# Minibinder variants against a Prevotella lipocalin-like protein

The target was a lipocalin-like domain-containing protein from Prevotella.

Target sequence: MKHTKLLFLLIAALAFASCGSDEPRYADPEAHEKTVKLNEQYGPLMVGTWHYENISDTQRYFECLTFQADGTLTGMCKWQTRKPVTIDGEQRYTDWEDVELSGTFTGTWQLRYWSPEGNSGEKRNCLQLTATYDDADRDYMAYSCALTFAYADATTLRIQGYYVKDPDGWINYQRGEVEPSF

Starting binder sequence: GKQEMIELLKELVEEAREKGVYFSPLLQVPYEEFENMSERVLRFRLRIYFRFLGKDIPEEYKGDN

Modelled complex:
Amino acid sequence: MKHTKLLFLLIAALAFASCGSDEPRYADPEAHEKTVKLNEQYGPLMVGTWHYENISDTQRYFECLTFQADGTLTGMCKWQTRKPVTIDGEQRYTDWEDVELSGTFTGTWQLRYWSPEGNSGEKRNCLQLTATYDDADRDYMAYSCALTFAYADATTLRIQGYYVKDPDGWINYQRGEVEPSF
Amino acid sequence: GKQEMIELLKELVEEAREKGVYFSPLLQVPYEEFENMSERVLRFRLRIYFRFLGKDIPEEYKGDN
Repeated sequence: MKHTKLLFLLIAALAFASCGSDEPRYADPEAHEKTVKLNEQYGPLMVGTWHYENISDTQRYFECLTFQADGTLTGMCKWQTRKPVTIDGEQRYTDWEDVELSGTFTGTWQLRYWSPEGNSGEKRNCLQLTATYDDADRDYMAYSCALTFAYADATTLRIQGYYVKDPDGWINYQRGEVEPSF
Repeated sequence: GKQEMIELLKELVEEAREKGVYFSPLLQVPYEEFENMSERVLRFRLRIYFRFLGKDIPEEYKGDN
């Protein structure tokens, strides 16, 4: 725990230096201070494994993310869809089919107070994710985004999507490693 | 062309949001990044959104070309 907290502080501080000497100043000192506080409060709580599942009649999605203290992210998702059909007057469904985004991925994570949209957006607490699929044939990112971050605690990691405007658009991951229910 | 796919993808993304579907963060890509995607990647994303919204995929987007 002590080393994990120190690691997060070191990552946040590596960009820029202390006060009052010949070391460089932070470009946005207030945002830097908020990033330090964010990592002090939540950095150790992020570490571990988290899962999310969302199931409807036509879609089912499972995601598992593992955050390591050194900033490494590993994860996987399973995403399937099916269509409603009518057979002999009864509503039924086609077989479940995998969505092309399903797979395992590896990358990095960071808690940061900033505006991912630059000057056109508000600065806020963000969980930044960058990840590529382990399958080398996929030439697109699994993650390349900064998600609005609310909190992490013993049970819950709460984030909101980059373009989600709905106040109810929050995603709650649960702590722990589980298998998808499907 | 490519610009037509980008505009259609934006429309489908907005429809998914209006229907109150909270996508996986995997789909949270700034609209500005669509310009940096190849046509193959744009077609792939269009197919995902058509299927997600329960729509038939137009024939022109069923392949990678």

Every structure and every effect on binding described here was computed, not measured.

## 1. Leu27Arg

The first variant put Leu27Arg into the binder's interface loop and ranked lower than the starting design. Leu27 had rested against the target's Trp79 and Leu101, whereas the arginine variant could not be placed reliably. A charged group was probably a poor match for those hydrophobic neighbours, since burying it means stripping away its water. Leucine stayed.

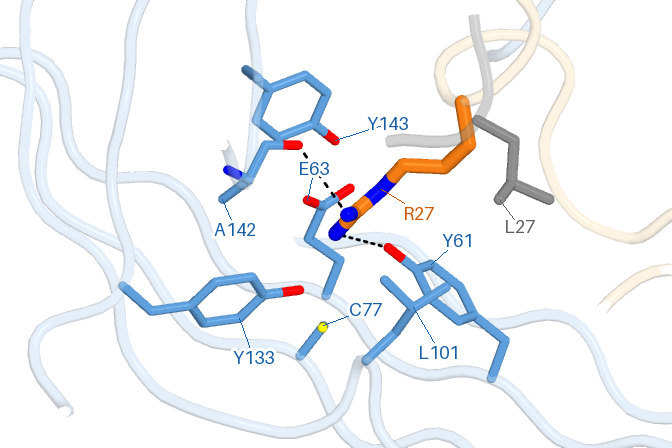
Leu27Arg near target Tyr61, Glu63 and Leu101, with the old side chain in gray, the new one in orange and target residues in blue. In every panel, a dashed line is a polar contact in that particular model; the text goes by what most predictions agree on, which may be fewer bonds.

## 2. Tyr22His and Val41Lys

With Tyr22His in the loop and Val41Lys in helix 3, predicted binding was weaker than for the start. Tyr22 had touched target Val164, while Val41 only grazed target Asp139. The new complex was too uncertain to show whether lysine could pair with that aspartate, and the loss could not be assigned to either substitution. Neither was kept.

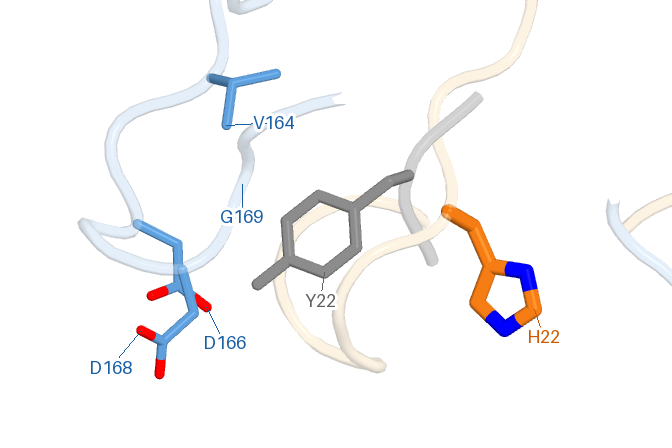
Tyr22His, overlaid on the earlier design's pose, with target Val164, Asp166, Asp168 and Gly169.

## 3. Pro25Phe and Leu27Asp

The loop substitutions Pro25Phe and Leu27Asp together ranked lower than the start and were dropped. Pro25 had lain against target Tyr143, Leu147 and Ile171, and Leu27 against target Trp79 and Leu101. No dependable arrangement emerged for the variant. Taken with Leu27Arg, this suggested that position 27 tolerated neither charge, although losing proline's constraint on the backbone could also have contributed.

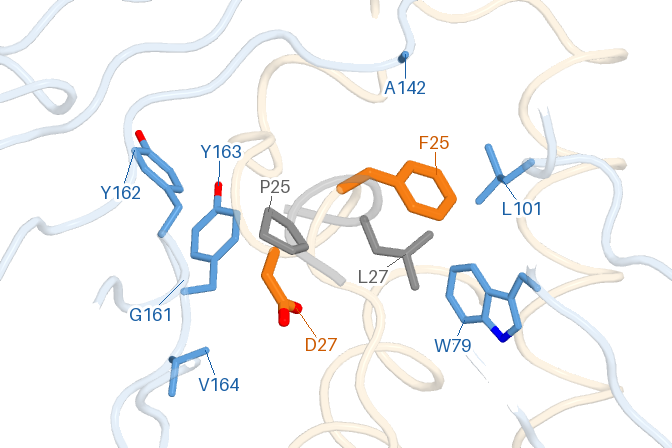
Pro25Phe and Leu27Asp, overlaid on the earlier design's pose, with target Trp79, Leu101, Tyr162 and Tyr163.

## 4. Tyr22Phe

Tyr22Phe gave a variant predicted to bind more tightly than the start. The binder shifted, and ring 22 left target Val164 for target Tyr52 and Tyr61. Without its hydroxyl, the ring may have settled more easily among those aromatic side chains.

Elsewhere, binder Leu26 exchanged target Tyr61 and Ala142 for Phe105. Binder Val29 and Arg40 reached target Ser144 and Tyr140, respectively, while Pro25 lost target Tyr143. Some of the benefit may have come from this wider rearrangement. The variant became the best design so far.

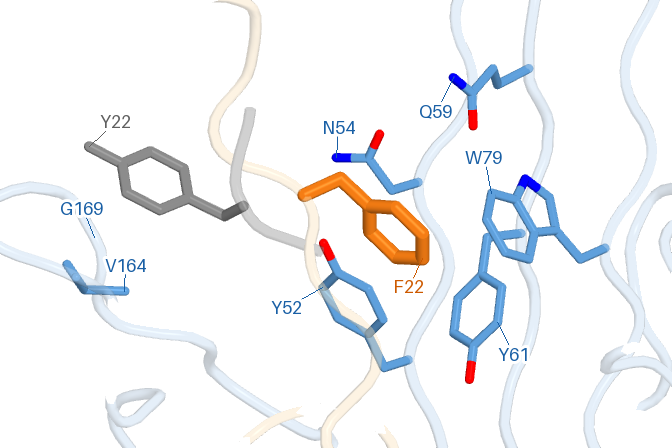
Tyr22Phe with target Tyr52, Tyr61, Trp79 and Val164.

## 5. Arg17Lys and Gln28Arg

Adding Arg17Lys in helix 1 and Gln28Arg in the loop weakened predicted binding relative to the Phe22 design. Arg17 had hydrogen-bonded to the backbone of target Tyr163, despite the nearby positive charge of target Lys165. Gln28 had bonded to the backbone of target Tyr162 and Tyr163. The variant's placement was uncertain, but side chains of different reach and shape may have disrupted those bonds. Either substitution could have been responsible, and both were discarded.

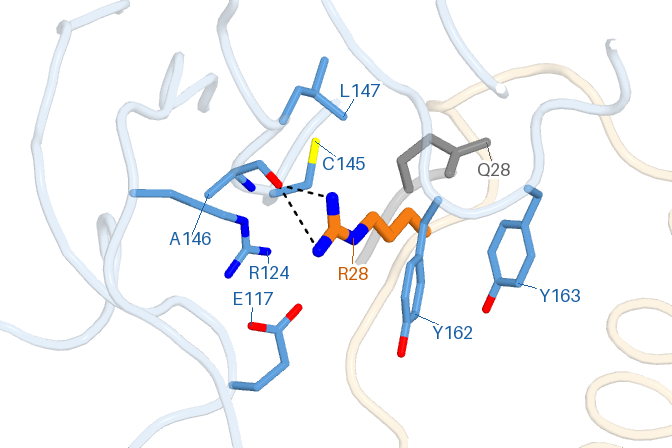
Gln28Arg with target Glu117, Arg124, Leu147, Tyr162 and Tyr163.

## 6. Arg17Glu and Val29Leu

Arg17Glu combined with the loop substitution Val29Leu ranked lower than the best design so far. Glu17 removed the like-charge pairing with target Lys165 but formed no salt bridge, and it lost arginine's hydrogen bond and packing with target Tyr163. Leu29 kept valine's contacts and added target Cys145. Farther away, binder Arg51 lost its salt bridge to target Glu97. The lost hold on Tyr163 was a plausible cause, though the substitutions were not tested separately. Neither was carried forward.

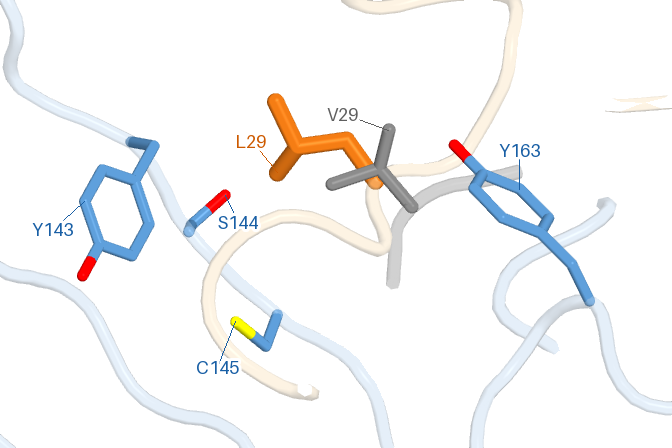
Val29Leu with target Tyr143, Ser144, Cys145 and Tyr163.

## 7. Leu26His

Predicted binding was weaker with Leu26His in the loop. In the best design so far, Leu26 touched target Phe105. Histidine kept that contact, added target Tyr61, Cys77, Ala142 and Tyr143, and hydrogen-bonded to target Glu63 and the Ala142 backbone. These richer contacts did not explain the result. Possibly the new bonds failed to repay the cost of burying a polar ring in a largely hydrophobic pocket. Leucine was retained.

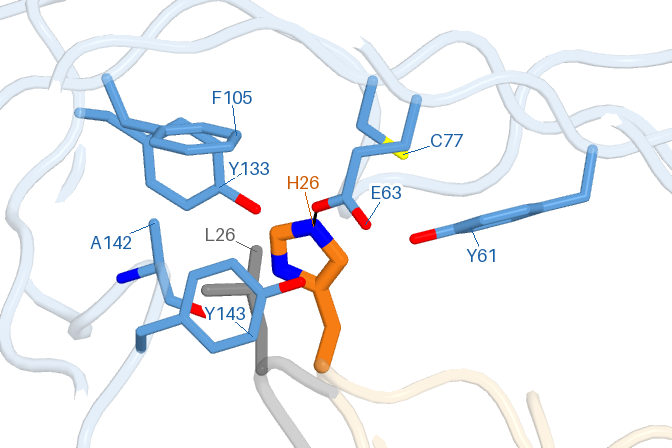
Leu26His with target Tyr61, Glu63, Cys77, Phe105, Ala142 and Tyr143.

## 8. Phe22His

Phe22His, made alone, ranked lower, so phenylalanine stayed. Phe22 had nestled against target Tyr52 and Tyr61, while the histidine variant yielded no trustworthy model of the complex. The smaller, more polar ring probably suited this aromatic patch less well. That also fitted variant 2, where histidine's effect had been confounded with Val41Lys.

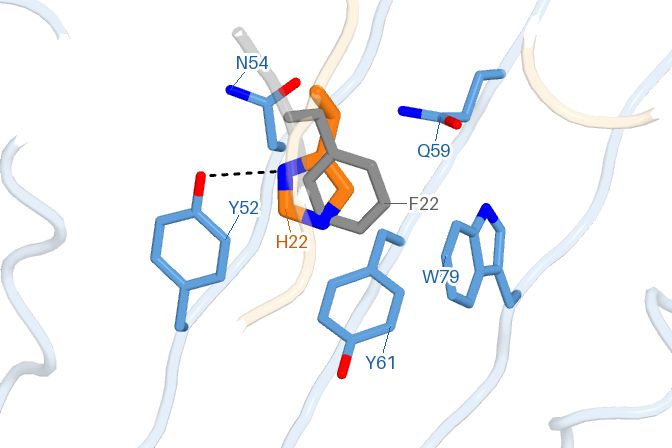
Phe22His with target Tyr52, Asn54, Gln59, Tyr61 and Trp79.

## 9. Tyr31Phe

The Tyr31Phe variant, altered in helix 2, was predicted to bind more weakly than the best design so far. Both rings touched target Tyr163, and Phe31 added a hydrogen bond to it through the binder's backbone. Other contacts were reshuffled: binder Ser24 gained target Trp79, for example, while Arg40 lost target Tyr140. The local contacts offered no clear reason, but the hydroxyl removal that helped at position 22 did not help here. Tyrosine was kept.

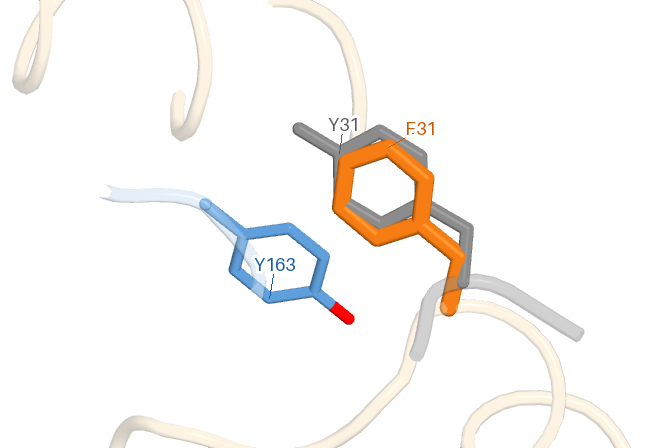
Tyr31Phe beside target Tyr163.

## 10. Phe22Trp

Phe22Trp left predicted binding essentially unchanged. Tryptophan preserved the contacts with target Tyr52 and Tyr61, hydrogen-bonded to that Tyr52 and extended to target Trp79. The site apparently had room for a larger hydrophobic ring, although the extra interactions brought no net advantage. The Phe22 design remained the best so far.

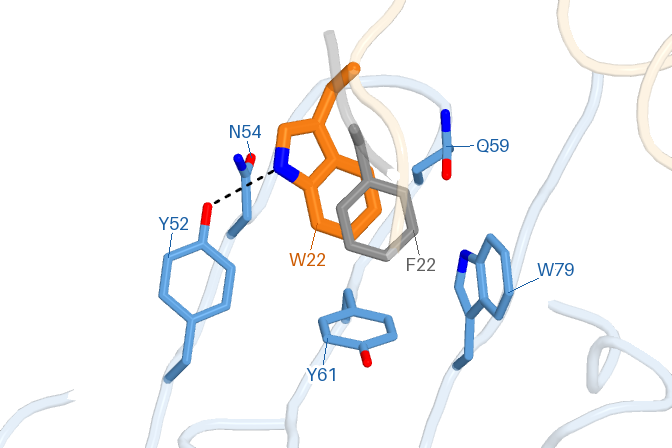
Phe22Trp with target Tyr52, Tyr61 and Trp79.

## 11. Arg51Gln and Phe52Tyr

With Arg51Gln and Phe52Tyr, both in helix 3, the variant ranked far higher. Gln51 gave up arginine's salt bridge to target Glu97 but kept the hydrogen bonds to target Thr81 and the Asp98 backbone, as well as contact with Val99. Binder Tyr52 lay against target Gln59 and Trp79 as phenylalanine had, without the former backbone hydrogen bond to Gln59.

These local changes did not account for so large a gain. The binder may have seated better overall, as its Phe23, Ser24 and Ile48 picked up target Val164, Trp79 and Val99, respectively, though other contacts were lost. Neither substitution could be credited alone, and both entered the best design so far.

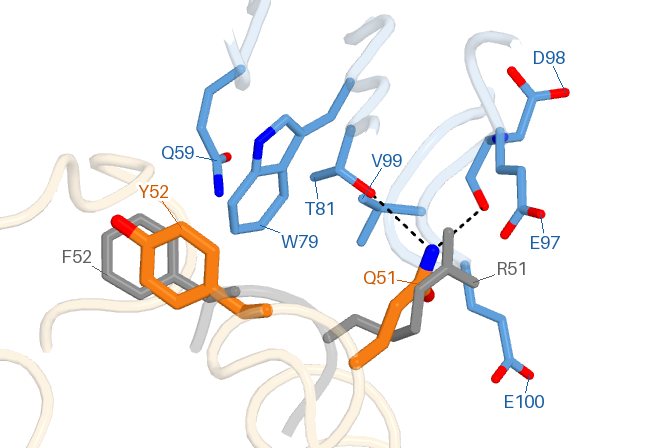
Arg51Gln and Phe52Tyr with target Gln59, Trp79, Thr81, Glu97, Asp98 and Val99.

## 12. Pro30Leu

Pro30Leu, just before helix 2, made predicted binding far weaker than that of variant 11. Proline had fitted against target Pro116, Glu117 and Tyr162, whereas leucine only brushed Pro116 and Tyr163. The disturbance spread, with binder Phe22 losing target Tyr52 and Trp79, and Val13 losing target Tyr163. Proline's compact ring probably both filled its site and held the loop in shape. The substitution was dropped.

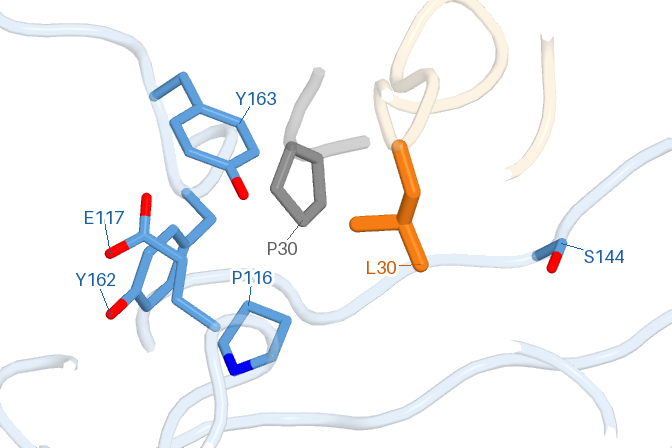
Pro30Leu with target Pro116, Glu117, Tyr162 and Tyr163.

## 13. Pro30Met

Pro30Met ranked far lower than the best design so far. Methionine still reached target Pro116 and Tyr162, but not Glu117, and binder Phe22 came away from target Asn54, Tyr61 and Trp79. Both a branched and an unbranched replacement had now disturbed Phe22, supporting the inference that Pro30 organized the whole loop. Proline stayed.

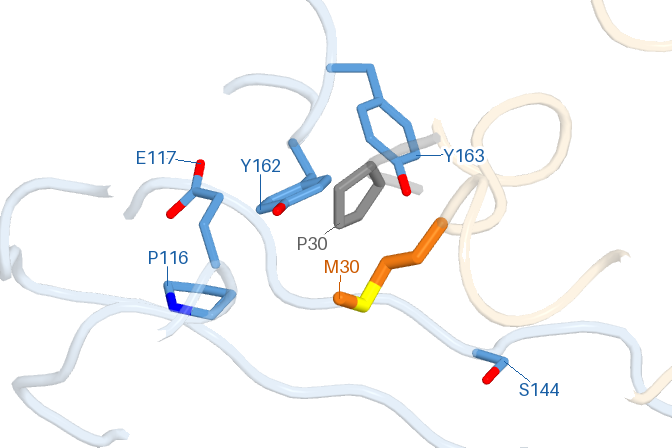
Pro30Met with target Pro116, Glu117, Tyr162 and Tyr163.

## 14. Pro25Tyr

The Pro25Tyr variant was predicted to bind more weakly and was not kept. Proline had touched target Tyr61 and Ile171. Tyrosine retained Ile171 but traded Tyr61 for target Gly161 and Val164. Its binder neighbours Phe22, Phe23 and Leu26 lost target Trp79, Val164 and Cys77, respectively. A bulky ring in place of proline may have displaced the surrounding loop, a reading also compatible with Pro25Phe in variant 3.

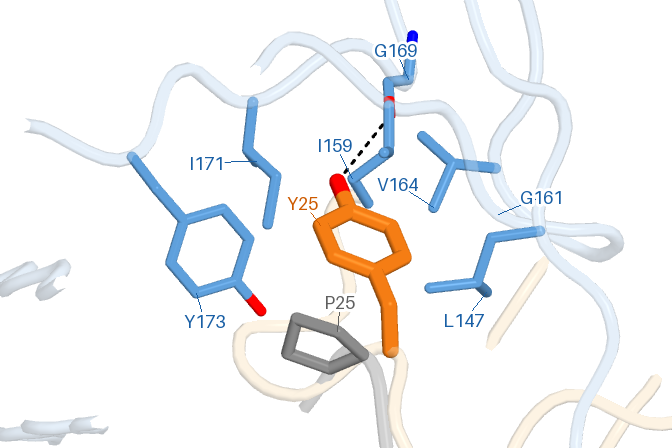
Pro25Tyr with target Leu147, Gly161, Val164 and Ile171.

## 15. Tyr52Val

Predicted binding was stronger with Tyr52Val in the binder's helix 3. Valine kept the contact with target Trp79 and exchanged target Gln59 for Val99. Binder Phe22 now touched Gln59 and bonded to it through its own backbone, while Arg17 gained a hydrogen bond to the backbone of target Tyr162.

The smaller side chain may have suited the hydrophobic patch while freeing Gln59 for the loop. Although binder Phe23 lost target Val164 and Tyr31 lost target Tyr163, this became the best design so far.

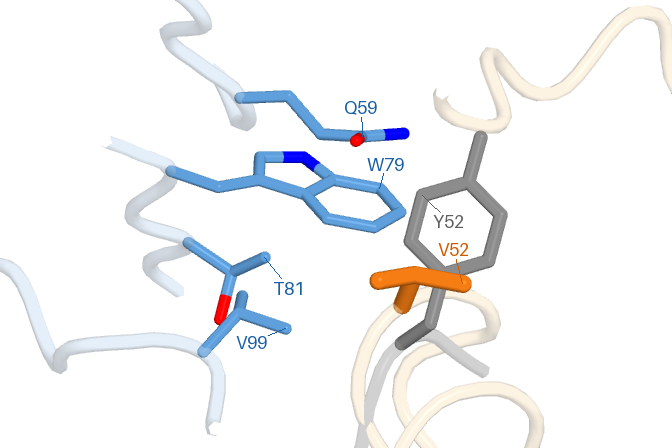
Binder Tyr52Val with target Gln59, Trp79, Thr81 and Val99.

## 16. Leu26Gln and Ile48Phe

Leu26Gln in the loop plus Ile48Phe in helix 3 ranked far lower than the Val52 design. Leu26 had contacted target Glu63, Cys77, Phe105 and Tyr143, of which glutamine kept only Tyr143. Phe48 retained isoleucine's contacts with target Trp79, Val99 and Leu101 but lost Glu100. Binder Arg17 and Gln28 also lost hydrogen bonds to the target backbone at Tyr162 and Tyr163, respectively. As with Leu26His, polarity at position 26 may have been costly, but the added bulk at 48 could not be ruled out. Both were discarded.

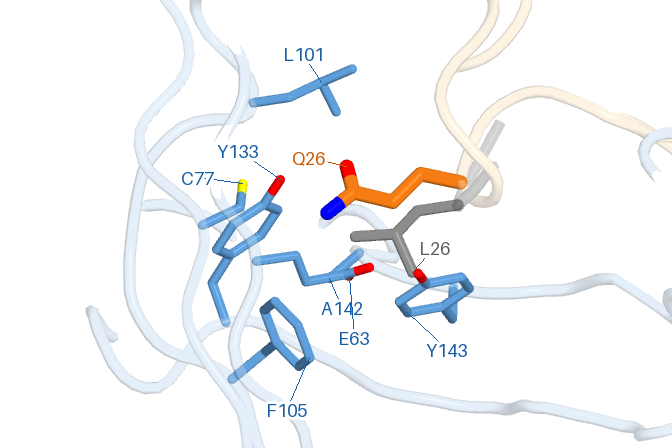
Leu26Gln with target Glu63, Cys77, Phe105 and Tyr143.

## The best design and what the predictions favor

Variant 15 was the best overall and ranked far higher than the start, from which it differed by Tyr22Phe, Arg51Gln and Phe52Val. Its interface was modelled with confidence.

Final binder sequence: GKQEMIELLKELVEEAREKGVFFSPLLQVPYEEFENMSERVLRFRLRIYFQVLGKDIPEEYKGDN

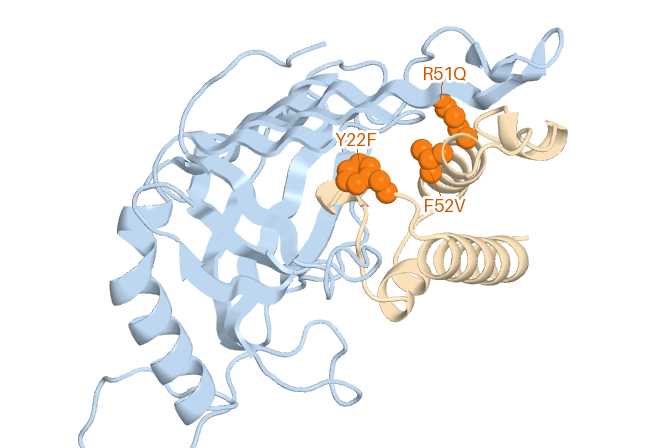
The final complex, with the target in pale blue, the binder in pale orange and side chains that differ from the start as orange spheres.

The predictions favor a well-shaped, largely hydrophobic binder loop from position 22 to 30. Position 22 suits phenylalanine or tryptophan against target Tyr52, Tyr61 and Trp79. Leucine suits 26, beside target Cys77, Phe105 and Tyr143, and 27, beside target Trp79 and Leu101. Proline is preferred at 25 and especially at 30. Binder Arg17 and Gln28 supply hydrogen bonds to the target backbone around Tyr162 and Tyr163, though they were only changed in paired substitutions.

In helix 3, the favored combination is Ile48 and a compact Val52 against target Trp79 and Val99, with Gln51 bonding to target Thr81 and the Asp98 backbone. Binder Phe44 covers target Leu101, Tyr133 and Tyr140, while binder Arg47 and Asp56 form salt bridges with target Glu100 and Lys83, but these positions were never varied.

The predictions argue against charge at 27, polar residues at 26, histidine at 22, large rings at 25, phenylalanine at 31 and replacing Pro30. They also favor preserving the loop's overall fit over simply adding contacts at a single position.